Biochemist: The target is an AsnC family transcriptional regulator from Ignicoccus, possibly just one domain of it.

Target sequence: MARVYLLIKTESGMEEKVYQALKGLDYVSRVDIVTGPYDVIAIFEADSLSKIEDYILNKVRKSEGIRETTTLIALTA

Starting nanobody, numbered sequentially along the chain: QVQLQESGGGLVQAGGSLRLSCAASGNDFSIIAFGWYRQAPGKEREFVAAIYVDGDTDYADSVKGRFTISRDNAKNTVYLQMNSLKPEDTAVYYCASRSGSYWGQGTQVTVSS

Folding the sequences together gives this model.
Amino acid sequence: MARVYLLIKTESGMEEKVYQALKGLDYVSRVDIVTGPYDVIAIFEADSLSKIEDYILNKVRKSEGIRETTTLIALTA
Amino acid sequence: QVQLQESGGGLVQAGGSLRLSCAASGNDFSIIAFGWYRQAPGKEREFVAAIYVDGDTDYADSVKGRFTISRDNAKNTVYLQMNSLKPEDTAVYYCASRSGSYWGQGTQVTVSS
């Protein structure tokens, strides 16, 4: 099982829209709107890292309201 | 990679109850959000209910308080409990991933007056 933490900065006022969009995606086990230097965090889990990487590149980074993302790959998963 | 099969449809009198099941095959069930959708003859397919990986749920206004979506990750199954059924609930009901990537074949629900 691979796990990835995606840390997201959104456009102003877009936090809820981004949260709702990510919540429905495949491989997403958790999404939260958070405080601090990021606005949304999403946790992706799948049986391979390549599934998650392809999905992030093709679906997540094209979503409206995302300003930037930072990807953290879990080494303990 | 997920295959979905609905069951539990049938004919029921208005005011009755029915439980739909959606059996999933594949390894990804526990990390996919699922939904139930329905399509009546001559109408567009519409959202009914969704259940997310964290257990949160959403419902269409027309079914709130009457329908309950649930999931059993041990059995790889999503359920729709439909209570207080009305003739306007008559439709083919589809199980699908919330993303729209996987769809079942549908099960007919007919509510007679």

Structural biologist: The structures and binding effects are plausible, but all are computed rather than measured.

Biochemist: The first step is D54Q, in the nanobody's CDR2, where Asp54 only grazes the target's Ser29. What happens?

Structural biologist: Predicted binding is stronger, so this becomes the reference. Gln54 lies against the target's Arg30 and hydrogen-bonds to the backbone of its Val31, although the binder's Asp56 stops packing against target Lys23. The longer side chain probably reaches a strand that aspartate falls short of.

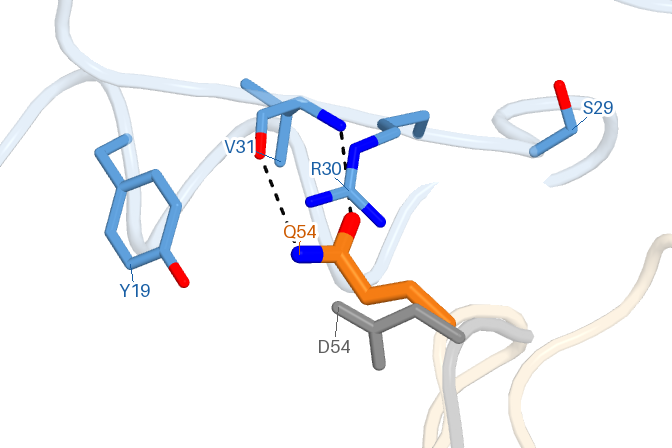
D54Q near target Ser29, Arg30 and Val31, with the old side chain gray, the new one orange and target residues blue. Each close-up shows one of several predicted models, with close polar atoms joined by dashes; the discussion ignores those that don't recur across predictions.

Biochemist: What about S99G in CDR3? Ser99 makes a backbone-to-backbone hydrogen bond with the target's Gly24 and also hydrogen-bonds to its Asp26.

Structural biologist: It ranks far lower, and Ser99 stays. The variant cannot be placed reliably on the target. Glycine removes the hydroxyl and adds flexibility, and either change could unsettle the loop.

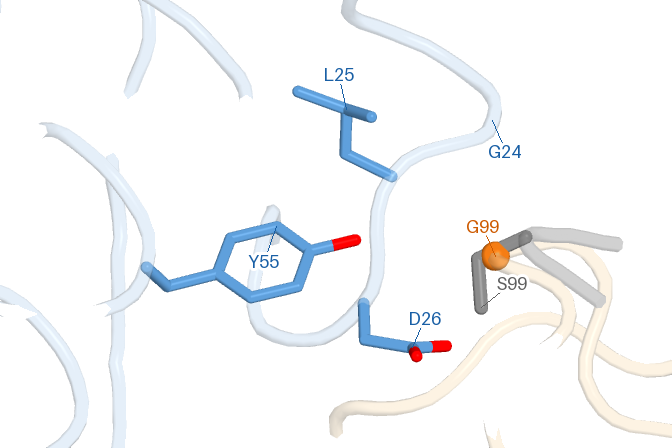
S99G beside target Gly24, Leu25 and Asp26.

Biochemist: In CDR1, Ala33 rests against the target's Gly24. How does A33Q fare?

Structural biologist: It comes out ahead in the prediction and joins the reference. Gln33 keeps that contact and adds hydrogen bonds to the backbone of target Leu25 and Val28, while the binder's Tyr52 loses touch with Gly24. An amide can pair with exposed backbone groups as a methyl cannot, which likely explains the gain.

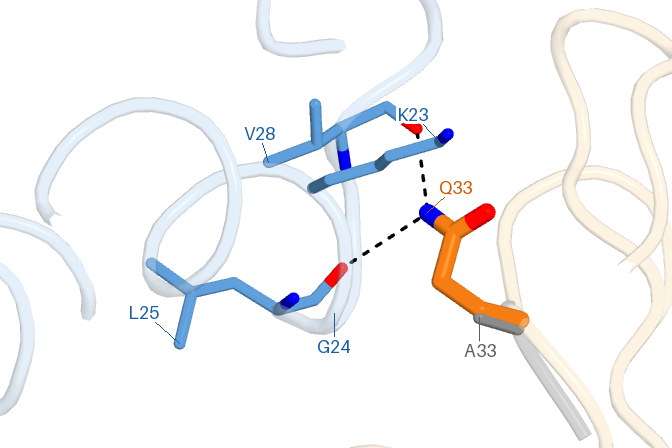
A33Q with target Gly24, Leu25 and Val28.

Biochemist: Next door, Ile32 just brushes the target's Asp26. What does I32M do?

Structural biologist: The prediction is essentially unchanged, so the reference keeps isoleucine. Met32 makes the same faint contact, and the binder's Ser101 loses its hydrogen bond to Asp26. The longer, flexible side chain seems to find nothing more to hold.

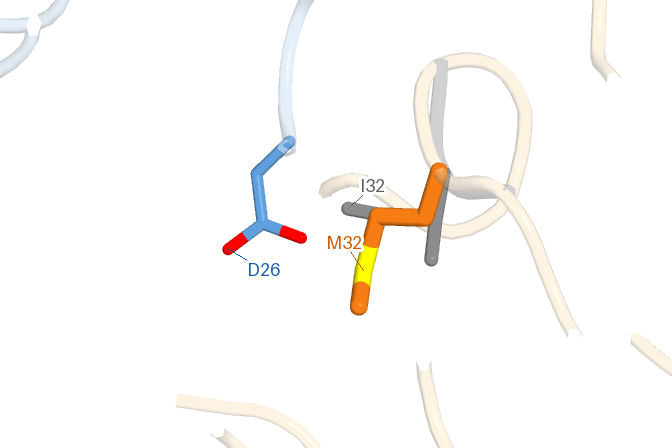
I32M next to target Asp26.

Biochemist: S99I puts a branched hydrocarbon in place of the serine bonded to target Gly24 and Asp26. How does that rank?

Structural biologist: Much lower, and it is dropped. Ile99 leans on the target's Leu25, and the binder's Gln54 picks up a contact with target Lys23, but both of the serine's hydrogen bonds are gone. Nonpolar contact apparently cannot make up for them.

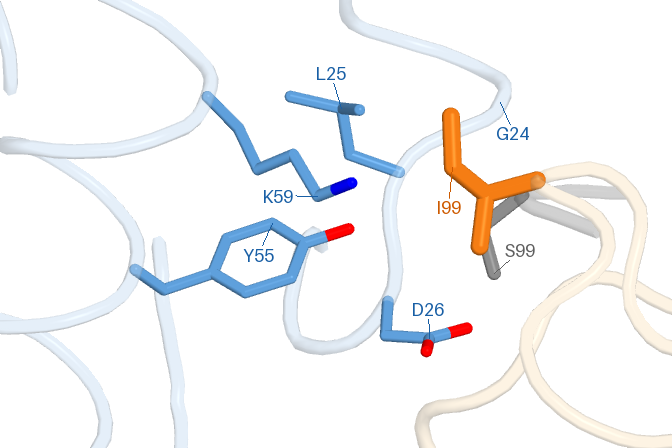
S99I among target Gly24, Leu25, Asp26 and Tyr55.

Biochemist: Back in CDR2, Val53 sits against the target's Ser29. What comes of V53P?

Structural biologist: It is predicted to be highly damaging, so valine remains. No dependable binding arrangement emerges. Proline restricts the backbone and removes its NH, which might distort the loop that also carries the binder's Tyr52 and Gln54.

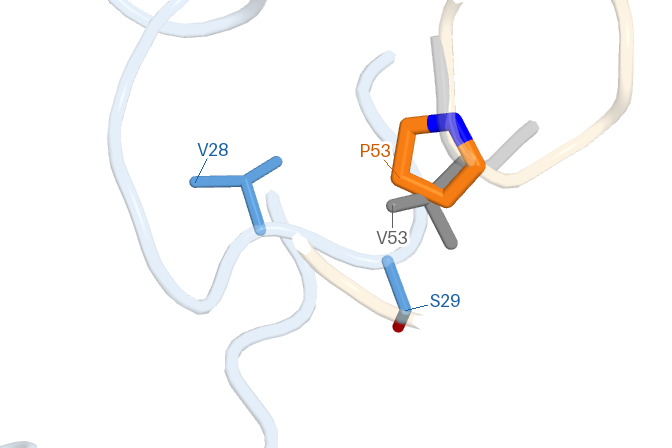
V53P laid onto the earlier design's pose, near target Val28 and Ser29.

Biochemist: And Y52R? The ring of Tyr52 lies along Lys23, in a helix of the target.

Structural biologist: Predicted binding is far weaker, and the reference stands. The variant's position on the target is uncertain, so I can only infer a cause. An aromatic ring suits both the hydrocarbon stem and the charged tip of lysine, whereas arginine brings a second positive charge.

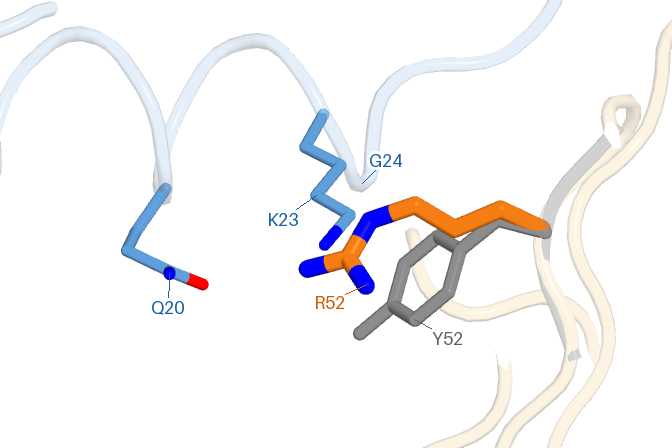
Y52R laid onto the earlier design's pose, near target Gln20, Lys23 and Gly24.

Biochemist: The next step is I31L in CDR1. The binder's Ile31 shares a backbone hydrogen bond with target Tyr27 and nestles against Tyr27, Glu45 and Ala46.

Structural biologist: That replacement is predicted to be advantageous and is carried forward. Leu31 keeps the backbone bond and the contacts with Tyr27 and Glu45, but leaves Ala46. The binder's Asp28 now touches Tyr27 and hydrogen-bonds to it. Moving the branch away from the backbone may let the loop settle better around that ring.

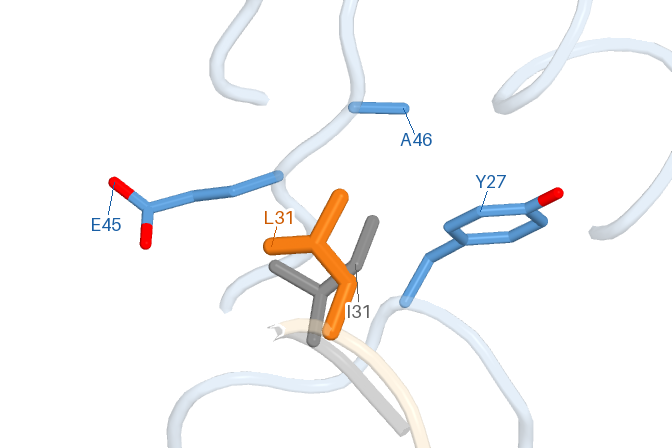
I31L with target Tyr27, Glu45 and Ala46.

Biochemist: Arg98 in CDR3 covers the target's Gly24. What is the result of R98N?

Structural biologist: It falls far behind in the prediction, so arginine stays. Asn98 hardly reaches Gly24. Glycine has no side chain to meet a partner halfway, so a long binder side chain is probably needed to cover this spot.

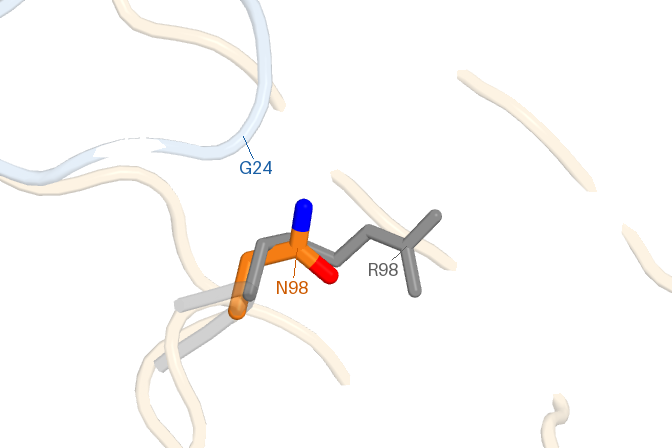
R98N facing target Gly24.

Biochemist: How about S99Y? It puts a ring bearing a hydroxyl where serine bonds to target Gly24 and Asp26.

Structural biologist: Predicted binding is much weaker, and Ser99 is retained. The modelled complex is too uncertain to read contacts from. Tyrosine holds its hydroxyl much farther out, and its ring is probably too bulky here, so simply having that group is not enough.

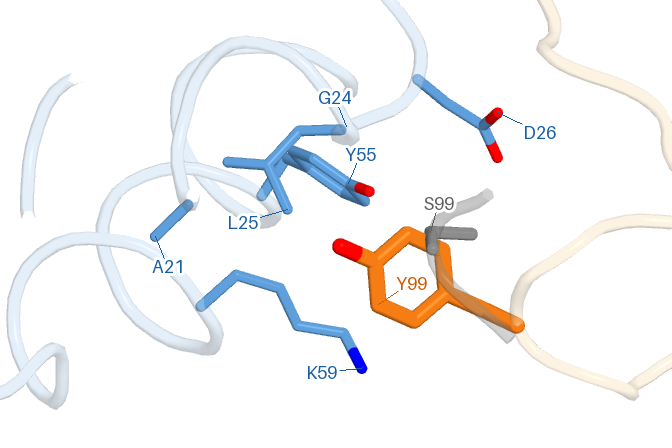
S99Y with target Gly24, Leu25, Asp26 and Tyr55.

Biochemist: Gln33 touches target Gly24 and bonds to the backbone of Leu25 and Val28. Where does Q33R land?

Structural biologist: It ranks far below the reference, which keeps glutamine. No trustworthy placement is found. Glutamine's amide both donates and accepts hydrogen bonds, while arginine's side chain only donates, and it is longer and charged. It plausibly cannot fit the same backbone groups.

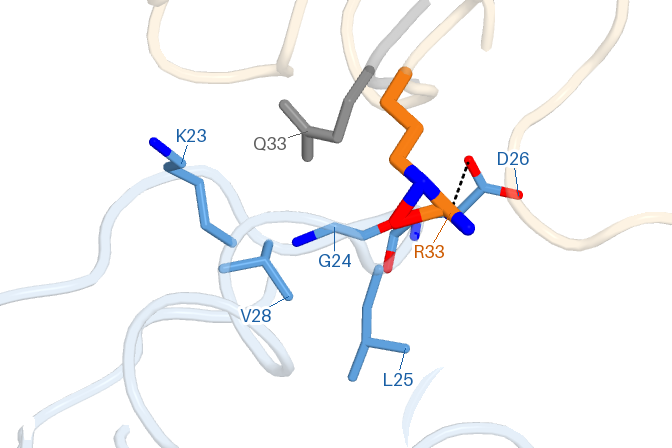
Q33R with target Lys23, Gly24, Leu25 and Val28.

Biochemist: Now L31F. The binder's Leu31 has the backbone bond to target Tyr27, and contacts with that residue and Glu45.

Structural biologist: This comes out ahead in the prediction and becomes the reference. Phe31 preserves those interactions, regains the target's Ala46 and reaches its Met1. The broad ring seems to cover this patch more completely than either aliphatic side chain.

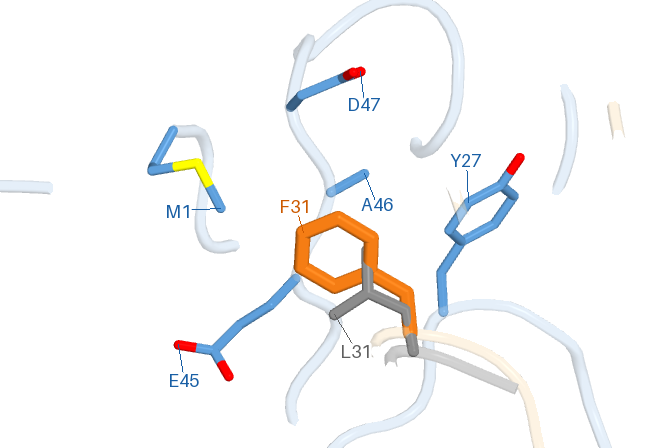
L31F among target Met1, Tyr27, Glu45 and Ala46.

Biochemist: What if a ring replaces the arginine lying over target Gly24, as in R98Y?

Structural biologist: Predicted binding is weaker, and Arg98 is kept. Tyr98 still covers Gly24, and the binder's Ile32 gains a contact with target Tyr27, but Ser99 loses its backbone bond to Gly24. Tyrosine may supply the reach that asparagine lacks while nudging the neighboring backbone out of line.

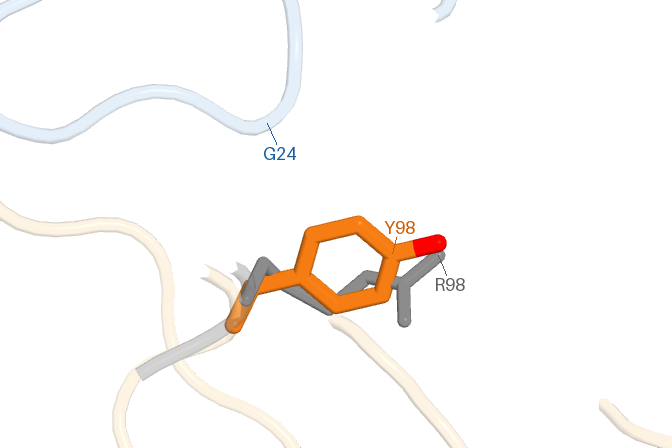
R98Y facing target Gly24.

Biochemist: Further along CDR3, Tyr102 has only a glancing contact with the target's Asp26. What does Y102E do?

Structural biologist: It is predicted to be tolerated, with no real change, so the reference is left alone. Glu102 makes no lasting contact with the target. The position seems peripheral enough that neither losing the ring nor adding a negative charge matters much.

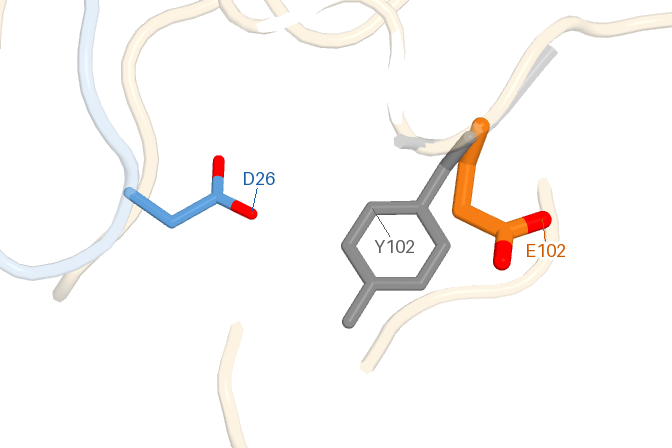
Y102E near target Asp26.

Biochemist: S99G comes up again, now alongside the binder's Gln33 and Phe31. Ser99 still bonds to target Gly24 and Asp26.

Structural biologist: Once more it ranks far lower, and serine stays. This time the contacts can be read. Gly99 keeps the backbone bond to Gly24, and the binder's Ile32 meets target Tyr27, but neither position 99 nor Ser101 bonds to Asp26. That suggests the backbone bond alone is insufficient, and the serine hydroxyl helps anchor CDR3 on the carboxylate.

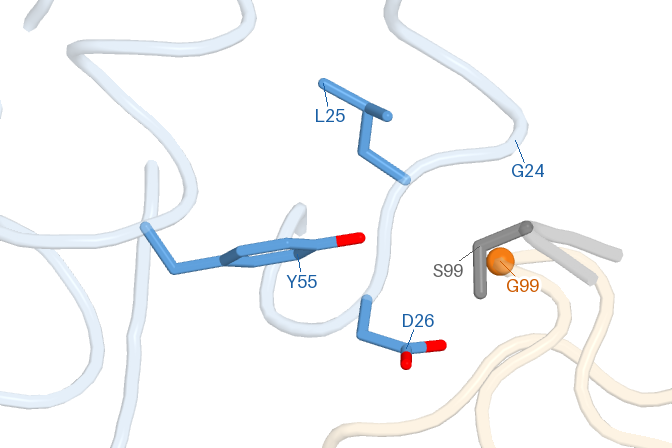
S99G with target Gly24, Leu25 and Asp26.

Biochemist: The binder's Gln54 lies against target Arg30 and bonds to the backbone of Val31. What happens with Q54V?

Structural biologist: It comes out behind in the prediction, so glutamine remains. Val54 loses both interactions and merely skims the target's Ser29, much as the original aspartate does. The binder's Ser101 also loses its bond to target Asp26. Two short side chains giving the same picture suggest that a polar tip with enough reach matters more than just removing the charge.

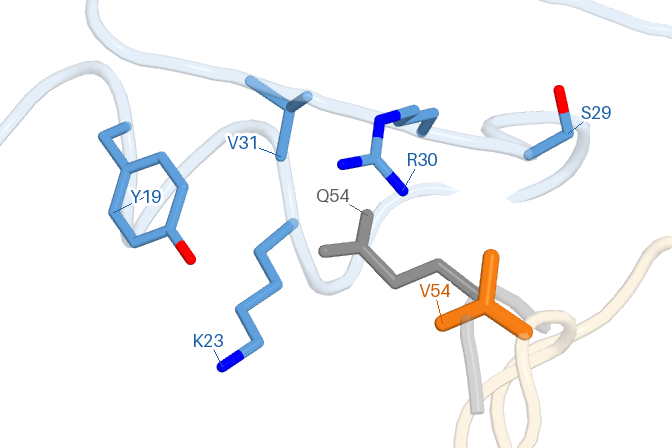
Q54V near target Ser29, Arg30 and Val31.

Biochemist: And Y52N, which swaps the ring resting on target Lys23 for a small amide?

Structural biologist: That is predicted to be severely damaging and is not kept. Asn52 has no stable contact, and the binder's Asp56 loses its salt bridge to Lys23. Gln54 trades target Arg30 and Val31 for a bond to the backbone of Ser29. The binder's Phe31 gains a contact with target Asp47, and Gln33 a bond to the Lys23 backbone, but these do not compensate. Since a neutral replacement also suffers, the ring itself probably helps position CDR2.

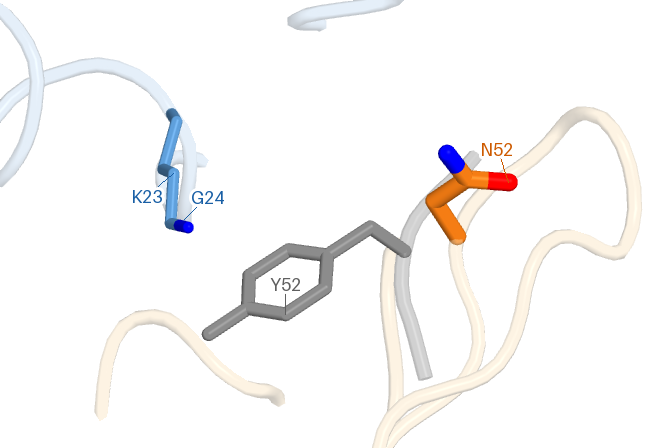
Y52N near target Lys23 and Gly24.

Biochemist: In the current reference, Ile32 sits snugly against the target's Asp26. How does I32V compare?

Structural biologist: It ranks lower, and isoleucine stays. Val32, one carbon shorter, makes only faint contact with Asp26. Lost packing may contribute, but methionine's contact is equally faint at no cost in the earlier design, so the contacts do not fully explain this.

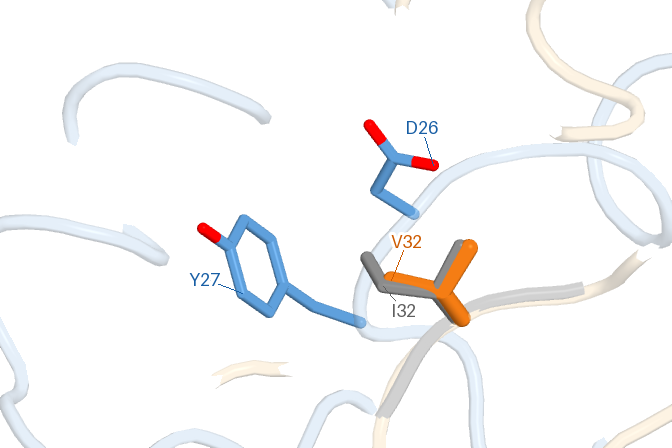
I32V beside target Asp26 and Tyr27.

Biochemist: Which design is best overall?

Structural biologist: The one carrying I31F/A33Q/D54Q. Its predicted binding is far stronger than that of the starting nanobody, and its interface is modelled with confidence.

Final sequence: QVQLQESGGGLVQAGGSLRLSCAASGNDFSFIQFGWYRQAPGKEREFVAAIYVQGDTDYADSVKGRFTISRDNAKNTVYLQMNSLKPEDTAVYYCASRSGSYWGQGTQVTVSS

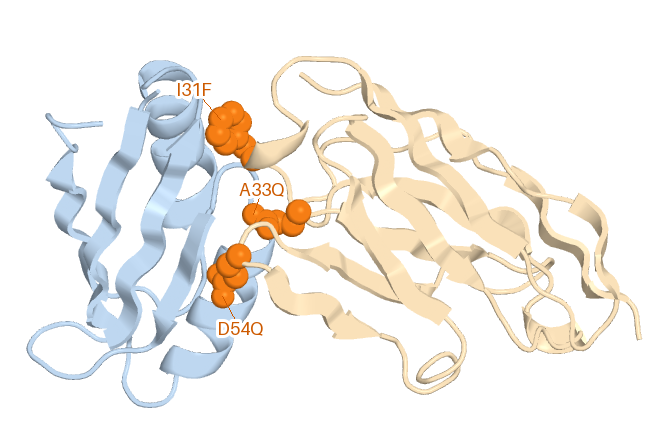
The whole final complex, with the target pale blue, the binder pale orange and the side chains that differ from the start as orange spheres.

Biochemist: So what does this target want from a binder?

Structural biologist: The predictions favor a binder that follows the target from Lys23 to Val31, across a helix end, a loop and a strand, and pairs with its exposed backbone. Glutamines at binder positions 33 and 54 have the reach and hydrogen-bonding groups for that. An aromatic ring at 31 covers the target's Met1, Tyr27, Glu45 and Ala46.

They also favor keeping Tyr52 against target Lys23, the long Arg98 over Gly24, and the small, polar Ser99 at Gly24 and Asp26, with Val53 and Ile32 in support. The binder's Asp28 and Asp56 form salt bridges to target Lys51 and Lys23, and Ser101 bonds to Asp26, though no replacement tests those three. Binder position 102 looks permissive.

The predictions argue against glycine or bulk at 99, arginine at 33, losing the ring at 52, proline at 53, tyrosine at 98, and shorter side chains at 32, 54 or 98. New contacts elsewhere do not appear to repay the loss of the hydrogen bonds that hold the loops against this target.